# Side-chain changes in a minibinder against a class I glutamine amidotransferase

The target was a class I glutamine amidotransferase.

Target sequence: MRINVLQHTPNEGPGAIQAWADERGHDFYVYHPYQFGNLPTAAETDLLIILGGPMSPNDDLPWIKQERGLIKALLALHKPIFGACYGAQQIVKTLGYQIGKAPHKEVGWAPVYRQSTAIPGIPEKLDALHWHEEMFEVPHEAQLLFSSDLVRNQGFLLGDNVIGLQFHFEPLADNVREMAVNDDQYPLDHNDLHQTPQEIIDHGVPAENKRAMFNLLDFITK

Starting binder sequence: MELSPEEREELKRERVTAIYNLVWDALQAVRDAILRQGTEESVKAYKEFKKFMERVFKALKEAFP

Folding the sequences together gives this model.
Amino acid sequence: MRINVLQHTPNEGPGAIQAWADERGHDFYVYHPYQFGNLPTAAETDLLIILGGPMSPNDDLPWIKQERGLIKALLALHKPIFGACYGAQQIVKTLGYQIGKAPHKEVGWAPVYRQSTAIPGIPEKLDALHWHEEMFEVPHEAQLLFSSDLVRNQGFLLGDNVIGLQFHFEPLADNVREMAVNDDQYPLDHNDLHQTPQEIIDHGVPAENKRAMFNLLDFITK
Amino acid sequence: MELSPEEREELKRERVTAIYNLVWDALQAVRDAILRQGTEESVKAYKEFKKFMERVFKALKEAFP
């Protein structure tokens, strides 16, 4: 398959998603809409991955709207899409639902709880990386996949091939370090998880998160 | 074989994307190596290198619109 990835910042890369594509023998292409304004076409895309970034879907920027045009075309073609953080919010906004301030700012490691058994091989509880203060509405046509203690809307499944996660399963140890070093004031400002950048780095990435990421990607590409 | 106008335009976009990614990957590899040094000096250098990367990306976009 051709996996097309939208990466919006150097410090939020594909992580375990690249590892998945390599293990499954998929072709992996990265586009940088914020930096270069480039996007793939819907026709050449077999799976779209939308990574996170420091922007909001509500920002009035041409490339953000162009991303939603691509998402809309892929939804109409019934092609698989995965979105992390900002990427999940872009899917939700494309479907006509709201992105707004979350009831709690979450930066660091906290449990997420499985809310659906539709996807095999997902544990009931996983320790996930959070990096957000906004939250999506779960679309009425989608099912809730994950919740945290502080924020209900952490993940959704639309149909059988579109997943959005407000949190992250894709980071590897180097990705976590890059996020924490680059954005080292964000965890210190009204963070309801009460974690510092160094505590976030020192926690380490649970091995089961990569397996969960692979299971999600396998499910939407079956 | 002769390419259609659509195929030629797609090939040009693919070539430009390949140039973007060549520069991105090279600069990211250097930036990651700086960060992995793990010292206060390397963290400061990492943040300065990010500013340099952003200037390079801007120039690259202007050169290959």
């Amino acid at each position: 398959m051709r996996i097309n990835v939208l990466q919006h910042t150097p410090n939020e890369g594909p992580g375990a998603i690249q590892a998945w594509a390599d293990e499954r023998g998929h072709d992996f292409y990265v586009y940088h809409p914020y930096q270069f304004g480039n996007l793939p076409t819907a026709a050449e895309t077999d799976l779209l991955i939308i990574l996170g970034g420091p922007m909001s879907p509500n920002d009035d920027l041409p490339w953000i709207k162009q991303e939603r045009g691509l998402i809309k075309a892929l939804l109409a073609l019934h092609k698989p899409i995965f979105g992390a953080c900002y990427g999940a919010q872009q899917i939700v906004k494309t479907l006509g639902y709201q992105i707004g301030k979350a009831p709690h700012k979450e930066v660091g490691w906290a449990p997420v709880y499985r809310q659906s058994t539709a996807i095999p091989g997902i544990p009931e509880k996983l320790d996930a990386l959070h990096w957000h203060e906004e939250m999506f509405e779960v679309p009425h046509e989608a099912q809730l996949l994950f919740s945290s203690d502080l924020v209900r809307n952490q993940g959704f499944l639309l149909g059988d091939n579109v997943i959005g996660l407000q949190f992250h399963f894709e980071p590897l140890a180097d990705n976590v370090r890059e996020m924490a070093v680059n954005d080292d004031q964000y965890p210190l400002d009204h963070n309801d998880l009460h974690q510092t950048p160094q505590e976030i780095i020192d926690h380490g990435v649970p091995a089961e998160n990569k397996r969960a990421m692979f299971n999600l990607l396998d499910f939407i590409t079956k | 074989m002769e390419l259609s106008p659509e195929e030629r335009e797609e090939l040009k976009r693919e070539r430009v994307t390949a140039i973007y990614n060549l520069v991105w990957d090279a600069l990211q590899a250097v930036r990651d190596a700086i960060l992995r040094q793990g010292t206060e000096e390397s963290v400061k250098a990492y943040k300065e290198f990010k500013k340099f990367m952003e200037r390079v990306f801007k120039a690259l976009k202007e050169a290959f619109p």

All structures and binding effects here were computed rather than measured, so however plausible, they remain predictions.

## Around target P10 and the helix carrying E178

Once Q to R at position 28 was introduced, the binder was predicted to bind far more weakly. Binder Q28, on helix 1, had rested against target P10 and hydrogen-bonded to its backbone. Arginine may have been too long for that spot, but the mutant gave no reliable bound structure to check this against.

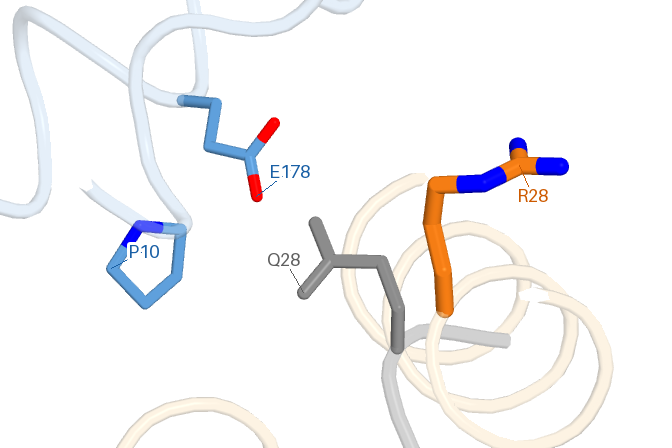
Q to R at position 28 near target P10 and E178, with the old side chain in gray, the new one in orange and target residues in blue. Only one of the repeated predictions is pictured each time, with dashes for its possible hydrogen bonds; the text follows the consensus of the predictions, so the two can differ.

With L to Q at position 35 in place, predicted binding was weaker than for the baseline, still the starting design. Leucine had packed against target R177, E178 and V181, whereas glutamine only grazed R177 and V181. Even charged residues have nonpolar stems, and this patch probably suited a hydrophobic partner better than an amide.

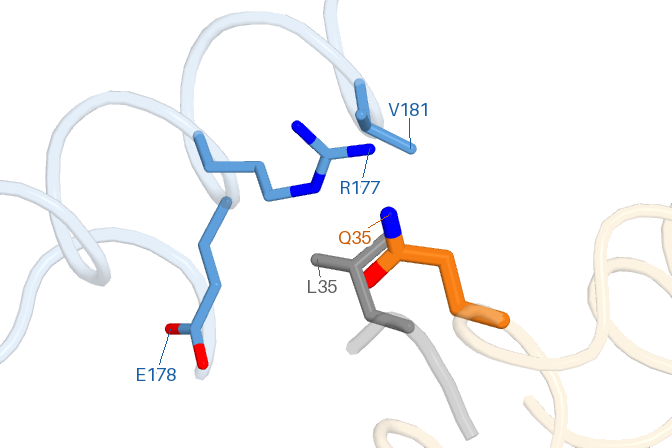
L to Q at position 35, with target R177, E178 and V181.

In the modelled complex, the mutant with M to R at position 53 bound more favorably than the baseline. This helix 2 arginine kept methionine's contact with target P10 and added a salt bridge to target E178, which binder R31 now paired with too. Arginine seemed to suit the site by offering both a carbon chain for the proline and a positive tip for the glutamate. This mutant became the baseline.

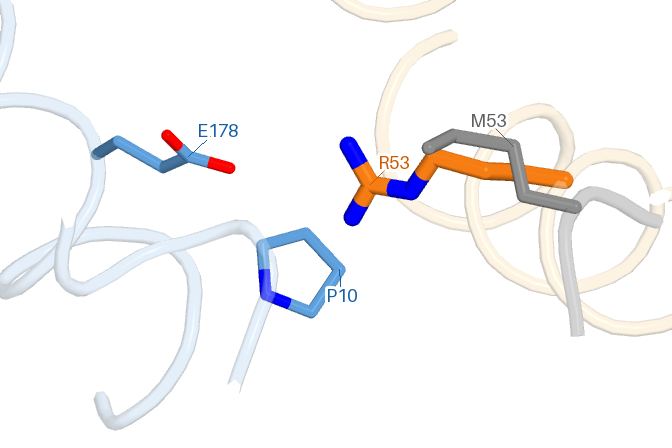
M to R at position 53, with target P10 and E178.

Once K to L at position 50 was made, the design became a far weaker binder in the prediction. Binder K50 had donated a hydrogen bond to target N182, which a leucine side chain cannot do. Losing it may have contributed, although the mutant could not be placed on the target with any certainty.

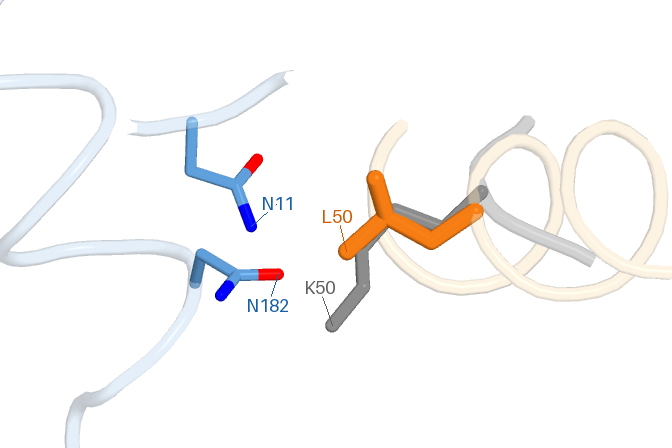
K to L at position 50, with target N11 and N182.

## Along the target's V30 to E44 stretch

With Y to L at position 20, computed binding was weaker than for the baseline. The helix 1 tyrosine had lain across target F36 and N38, while leucine reached only F36. Hydrogen bonds from binder R31 to the target P10 backbone and from binder E54 to target Q35 also disappeared. Leucine was probably too short to replace the ring.

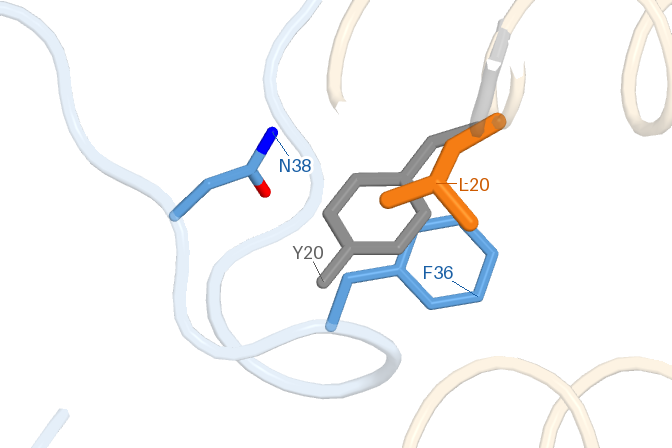
Y to L at position 20, with target F36 and N38.

The mutant with F to S at position 57 was predicted to bind far less favorably than the baseline. Binder F57, on helix 2, had sat against target Q35 and F36. No dependable bound arrangement emerged with serine, whose small polar side chain presumably left that part of the target uncovered.

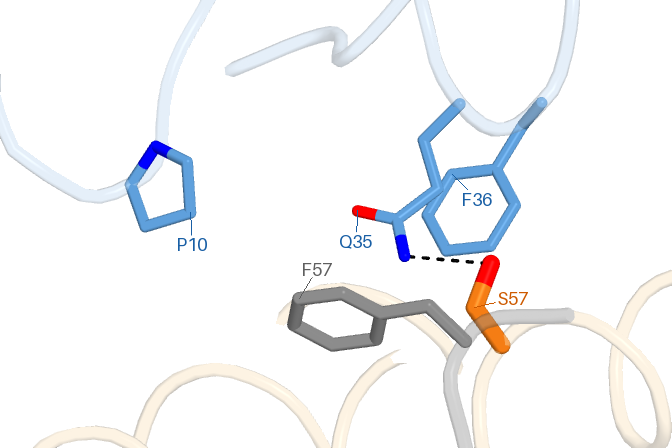
F to S at position 57, with target P10, Q35 and F36.

Once E to R at position 10 and T to N at position 17 were introduced together, the binder was predicted to bind more tightly. At position 10, a negative charge close to target E44 gave way to a salt bridge with it. Binder N17 kept threonine's contacts with target Y31 and N38, and its longer reach added a hydrogen bond to the backbone of target V30. Either change could have accounted for the gain, and both were carried into the baseline.

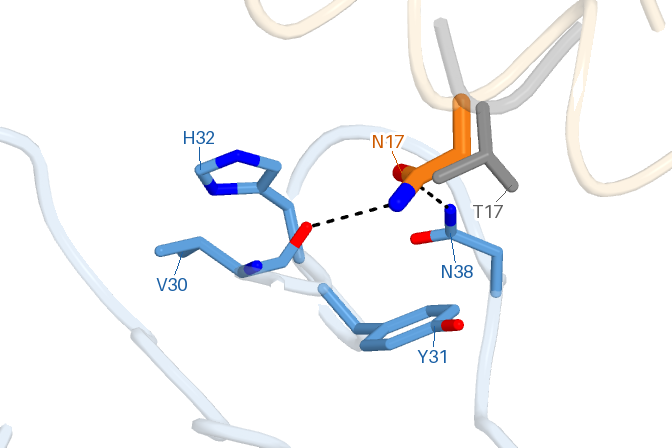
T to N at position 17, with target V30, Y31, H32 and N38.

With W to Q at position 24 and E to N at position 54 in place, modelled binding was far weaker than for the baseline. Binder W24 had spanned target Q7, T9, P10, H32, Q35 and F36, but glutamine engaged only P10, through packing and a backbone hydrogen bond. Binder N54 lost the glutamate's hydrogen bond to target Q35 and found no lasting partner. Removal of the broad indole ring looked the likelier cause, though neither change was tested alone.

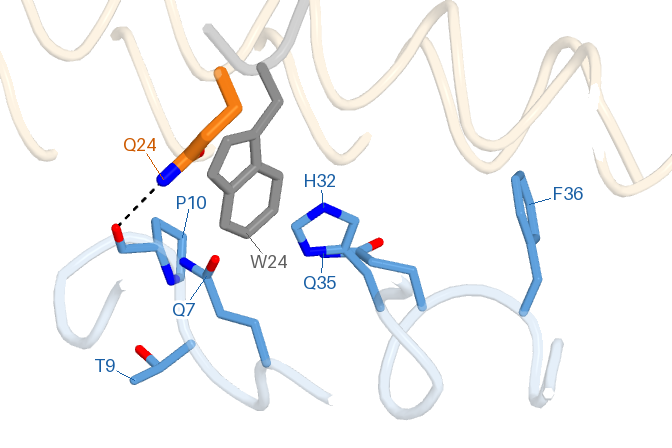
W to Q at position 24, with target Q7, T9, P10, H32, Q35 and F36.

In the computed complex, the mutant with E to M at position 14 and Y to M at position 20 bound much less favorably than the baseline. Binder E14 had made a salt bridge with target R2 and a hydrogen bond with target Y31. Methionine removed its unfavorable charge near target E44 but held no stable contact. Binder M20, like the earlier leucine, touched target F36 without reaching N38, and binder N17 lost its bond to the target V30 backbone. Both changes may have shared in the cost.

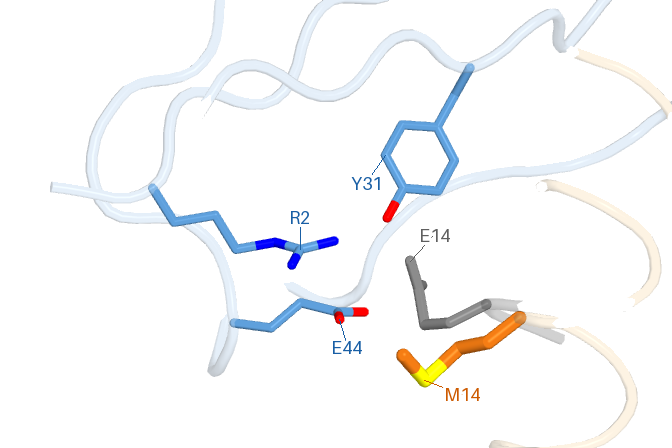
E to M at position 14, with target R2, Y31 and E44.

Once Y to R at position 20 and F to W at position 57 were combined, predicted affinity fell far below the baseline. Binder R20 kept target F36 but lost N38. Binder W57 retained target Q35 and F36 and added P10, so its own contacts did not explain the drop. Every replacement for Y20 had given up N38, which suggested that tyrosine's fit mattered, but the bulkier ring at 57 could also have hurt.

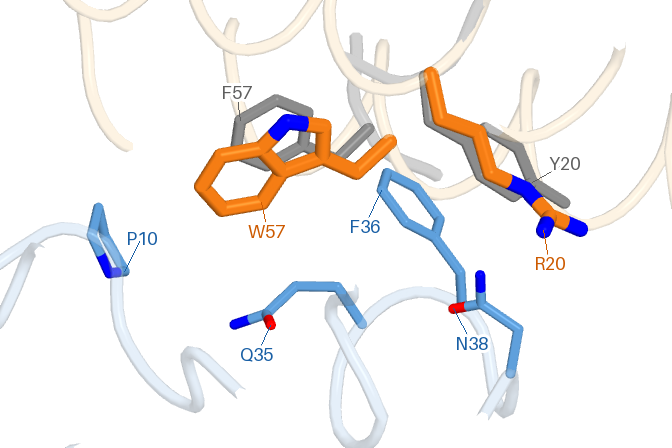
F to W at position 57 and Y to R at position 20, with target P10, Q35, F36 and N38.

With K to M at position 61, binding was expected to be weaker than for the baseline. Both side chains leaned on target F36, but only lysine could also hydrogen-bond to its backbone. Binder Y20 lost touch with target N38 as well. The lysine's amino group apparently provided an anchor that nonpolar contact alone did not replace.

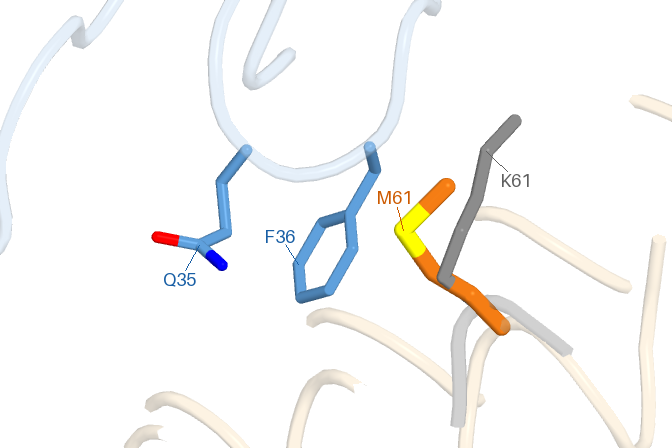
K to M at position 61, with target Q35 and F36.

## Between target P10 and E178

The mutant with R to M at position 53, restoring the starting residue, was predicted to bind less favorably than the baseline. Contact with target P10 survived, but the salt bridges from binder positions 53 and 31 to target E178 were gone, and binder D32 again sat close to that like charge. This mirrored the earlier result and supported keeping arginine.

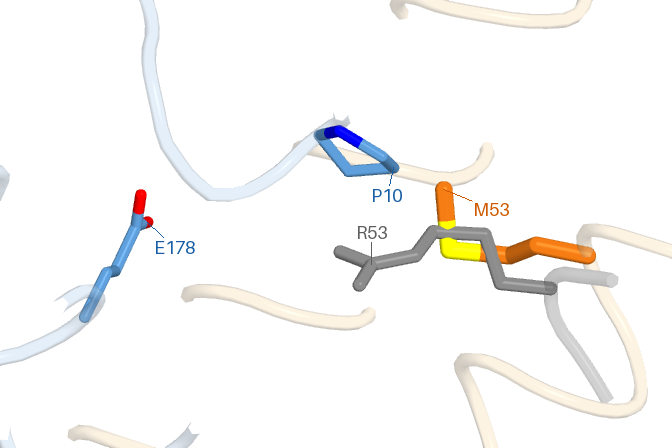
R to M at position 53, with target P10 and E178.

Once R to V at position 31 was introduced, the design became a tighter binder in the prediction. Valine still lay against target E178, while giving up arginine's salt bridge to it and hydrogen bond to the target P10 backbone. Binder Q28 gained a hydrogen bond to E178, although binder D32 and R36 each picked up a like-charged target neighbor. The contacts did not fully explain the gain. With binder R53 already paired to E178, a compact residue may have fitted better than a second arginine. V31 joined the baseline.

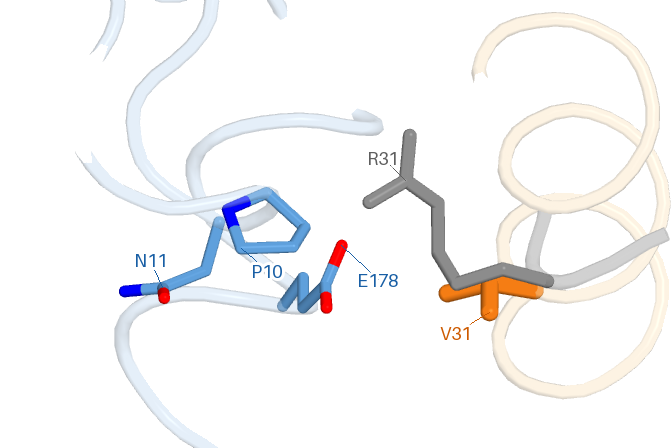
R to V at position 31, with target P10, N11 and E178.

## Along binder helix 1

With N to T at position 17 and V to R at position 31 in place, both returns to the starting residues, predicted binding was weaker than for the baseline. Threonine lost the hydrogen bond to the target V30 backbone. Arginine regained its salt bridge with target E178, while binder Q28 lost its bond to that glutamate and its packing against target P10. This agreed with the earlier results without separating the two effects.

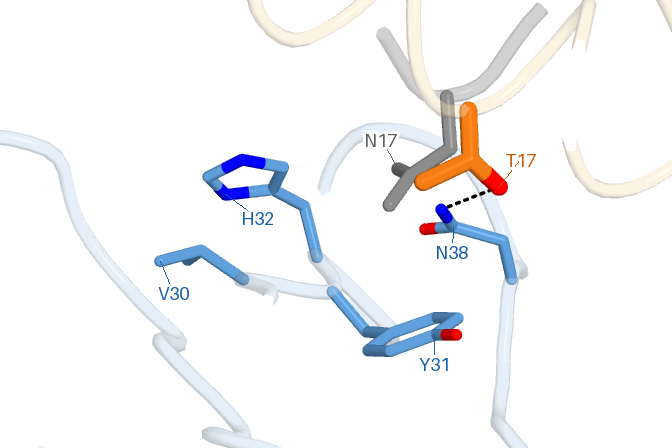
N to T at position 17, with target V30, Y31, H32 and N38.

In the modelled complex, the mutant with E to R at position 14 bound about as favorably as the baseline. Glutamate had paired with target R2 while sitting near the like charge of target E44. Arginine did the reverse, pairing with E44 while lying against R2. The trade probably cancelled out, and binder E14 stayed.

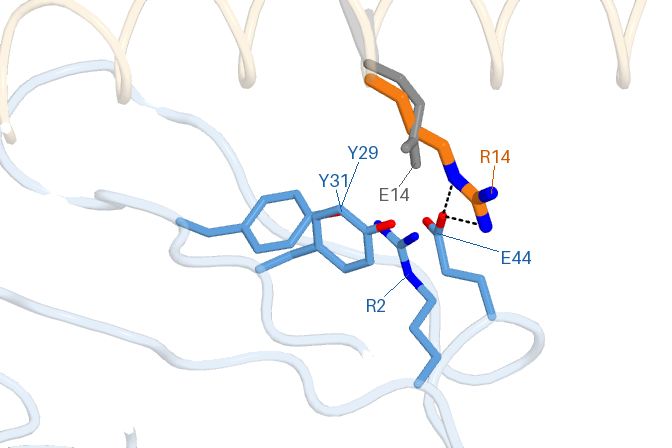
E to R at position 14, with target R2, Y29, Y31 and E44.

Once R to E at position 36 was made, the binder was predicted to be neither appreciably tighter nor weaker. Binder R36 had formed a salt bridge with target D174 but was also close to the positive target R177. Glutamate merely brushed R177, so an attraction and a repulsion seemed to have been removed together. The change was not kept.

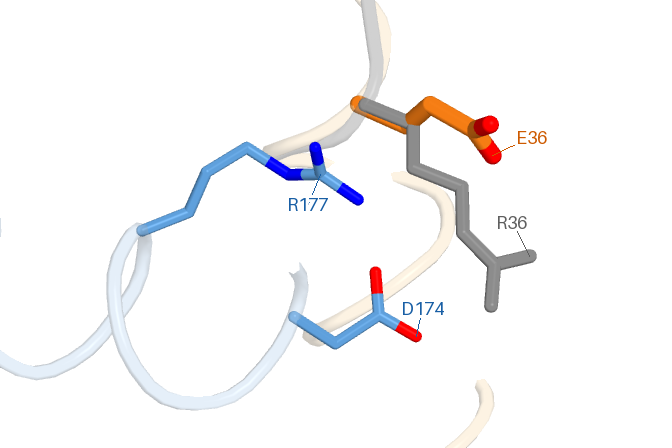
R to E at position 36, with target D174 and R177.

## The whole interface

The best design of the series carried E to R at position 10, T to N at position 17, R to V at position 31 and M to R at position 53. It was predicted to bind far better than the start, with a confidently modelled interface.

Final sequence: MELSPEERERLKRERVNAIYNLVWDALQAVVDAILRQGTEESVKAYKEFKKFRERVFKALKEAFP

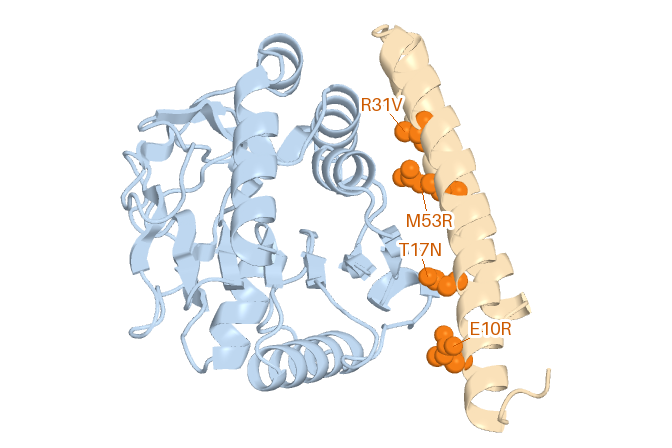
The final complex, with the target in pale blue, the binder in pale orange and the side chains that differ from the start as orange spheres.

Against the target surface around P10 and F36, the predictions favored aromatic binder residues: W24, Y20 and F57, though W24 was only changed as part of a pair. Against the target helix bearing E178 and V181, they favored aliphatic residues, with leucine at binder position 35 and a compact valine at 31.

Around that packing, they favored polar side chains that reached a specific partner: binder Q28 for the target P10 backbone, K50 for target N182, R53 for target E178 and K61 for the target F36 backbone. Binder N17 and R10 were favored together, although only N17 appeared in the final interface. Binder positions 14 and 36, each near target charges of both signs, tolerated a charge reversal.

The predictions argued against shrinking the aromatics, putting glutamine at 35 or arginine at 28, and swapping the hydrogen-bonding lysines for nonpolar residues. Nor did they reward every salt bridge: beside target E178, arginine was preferred at binder position 53, but with that in place valine was preferred at 31.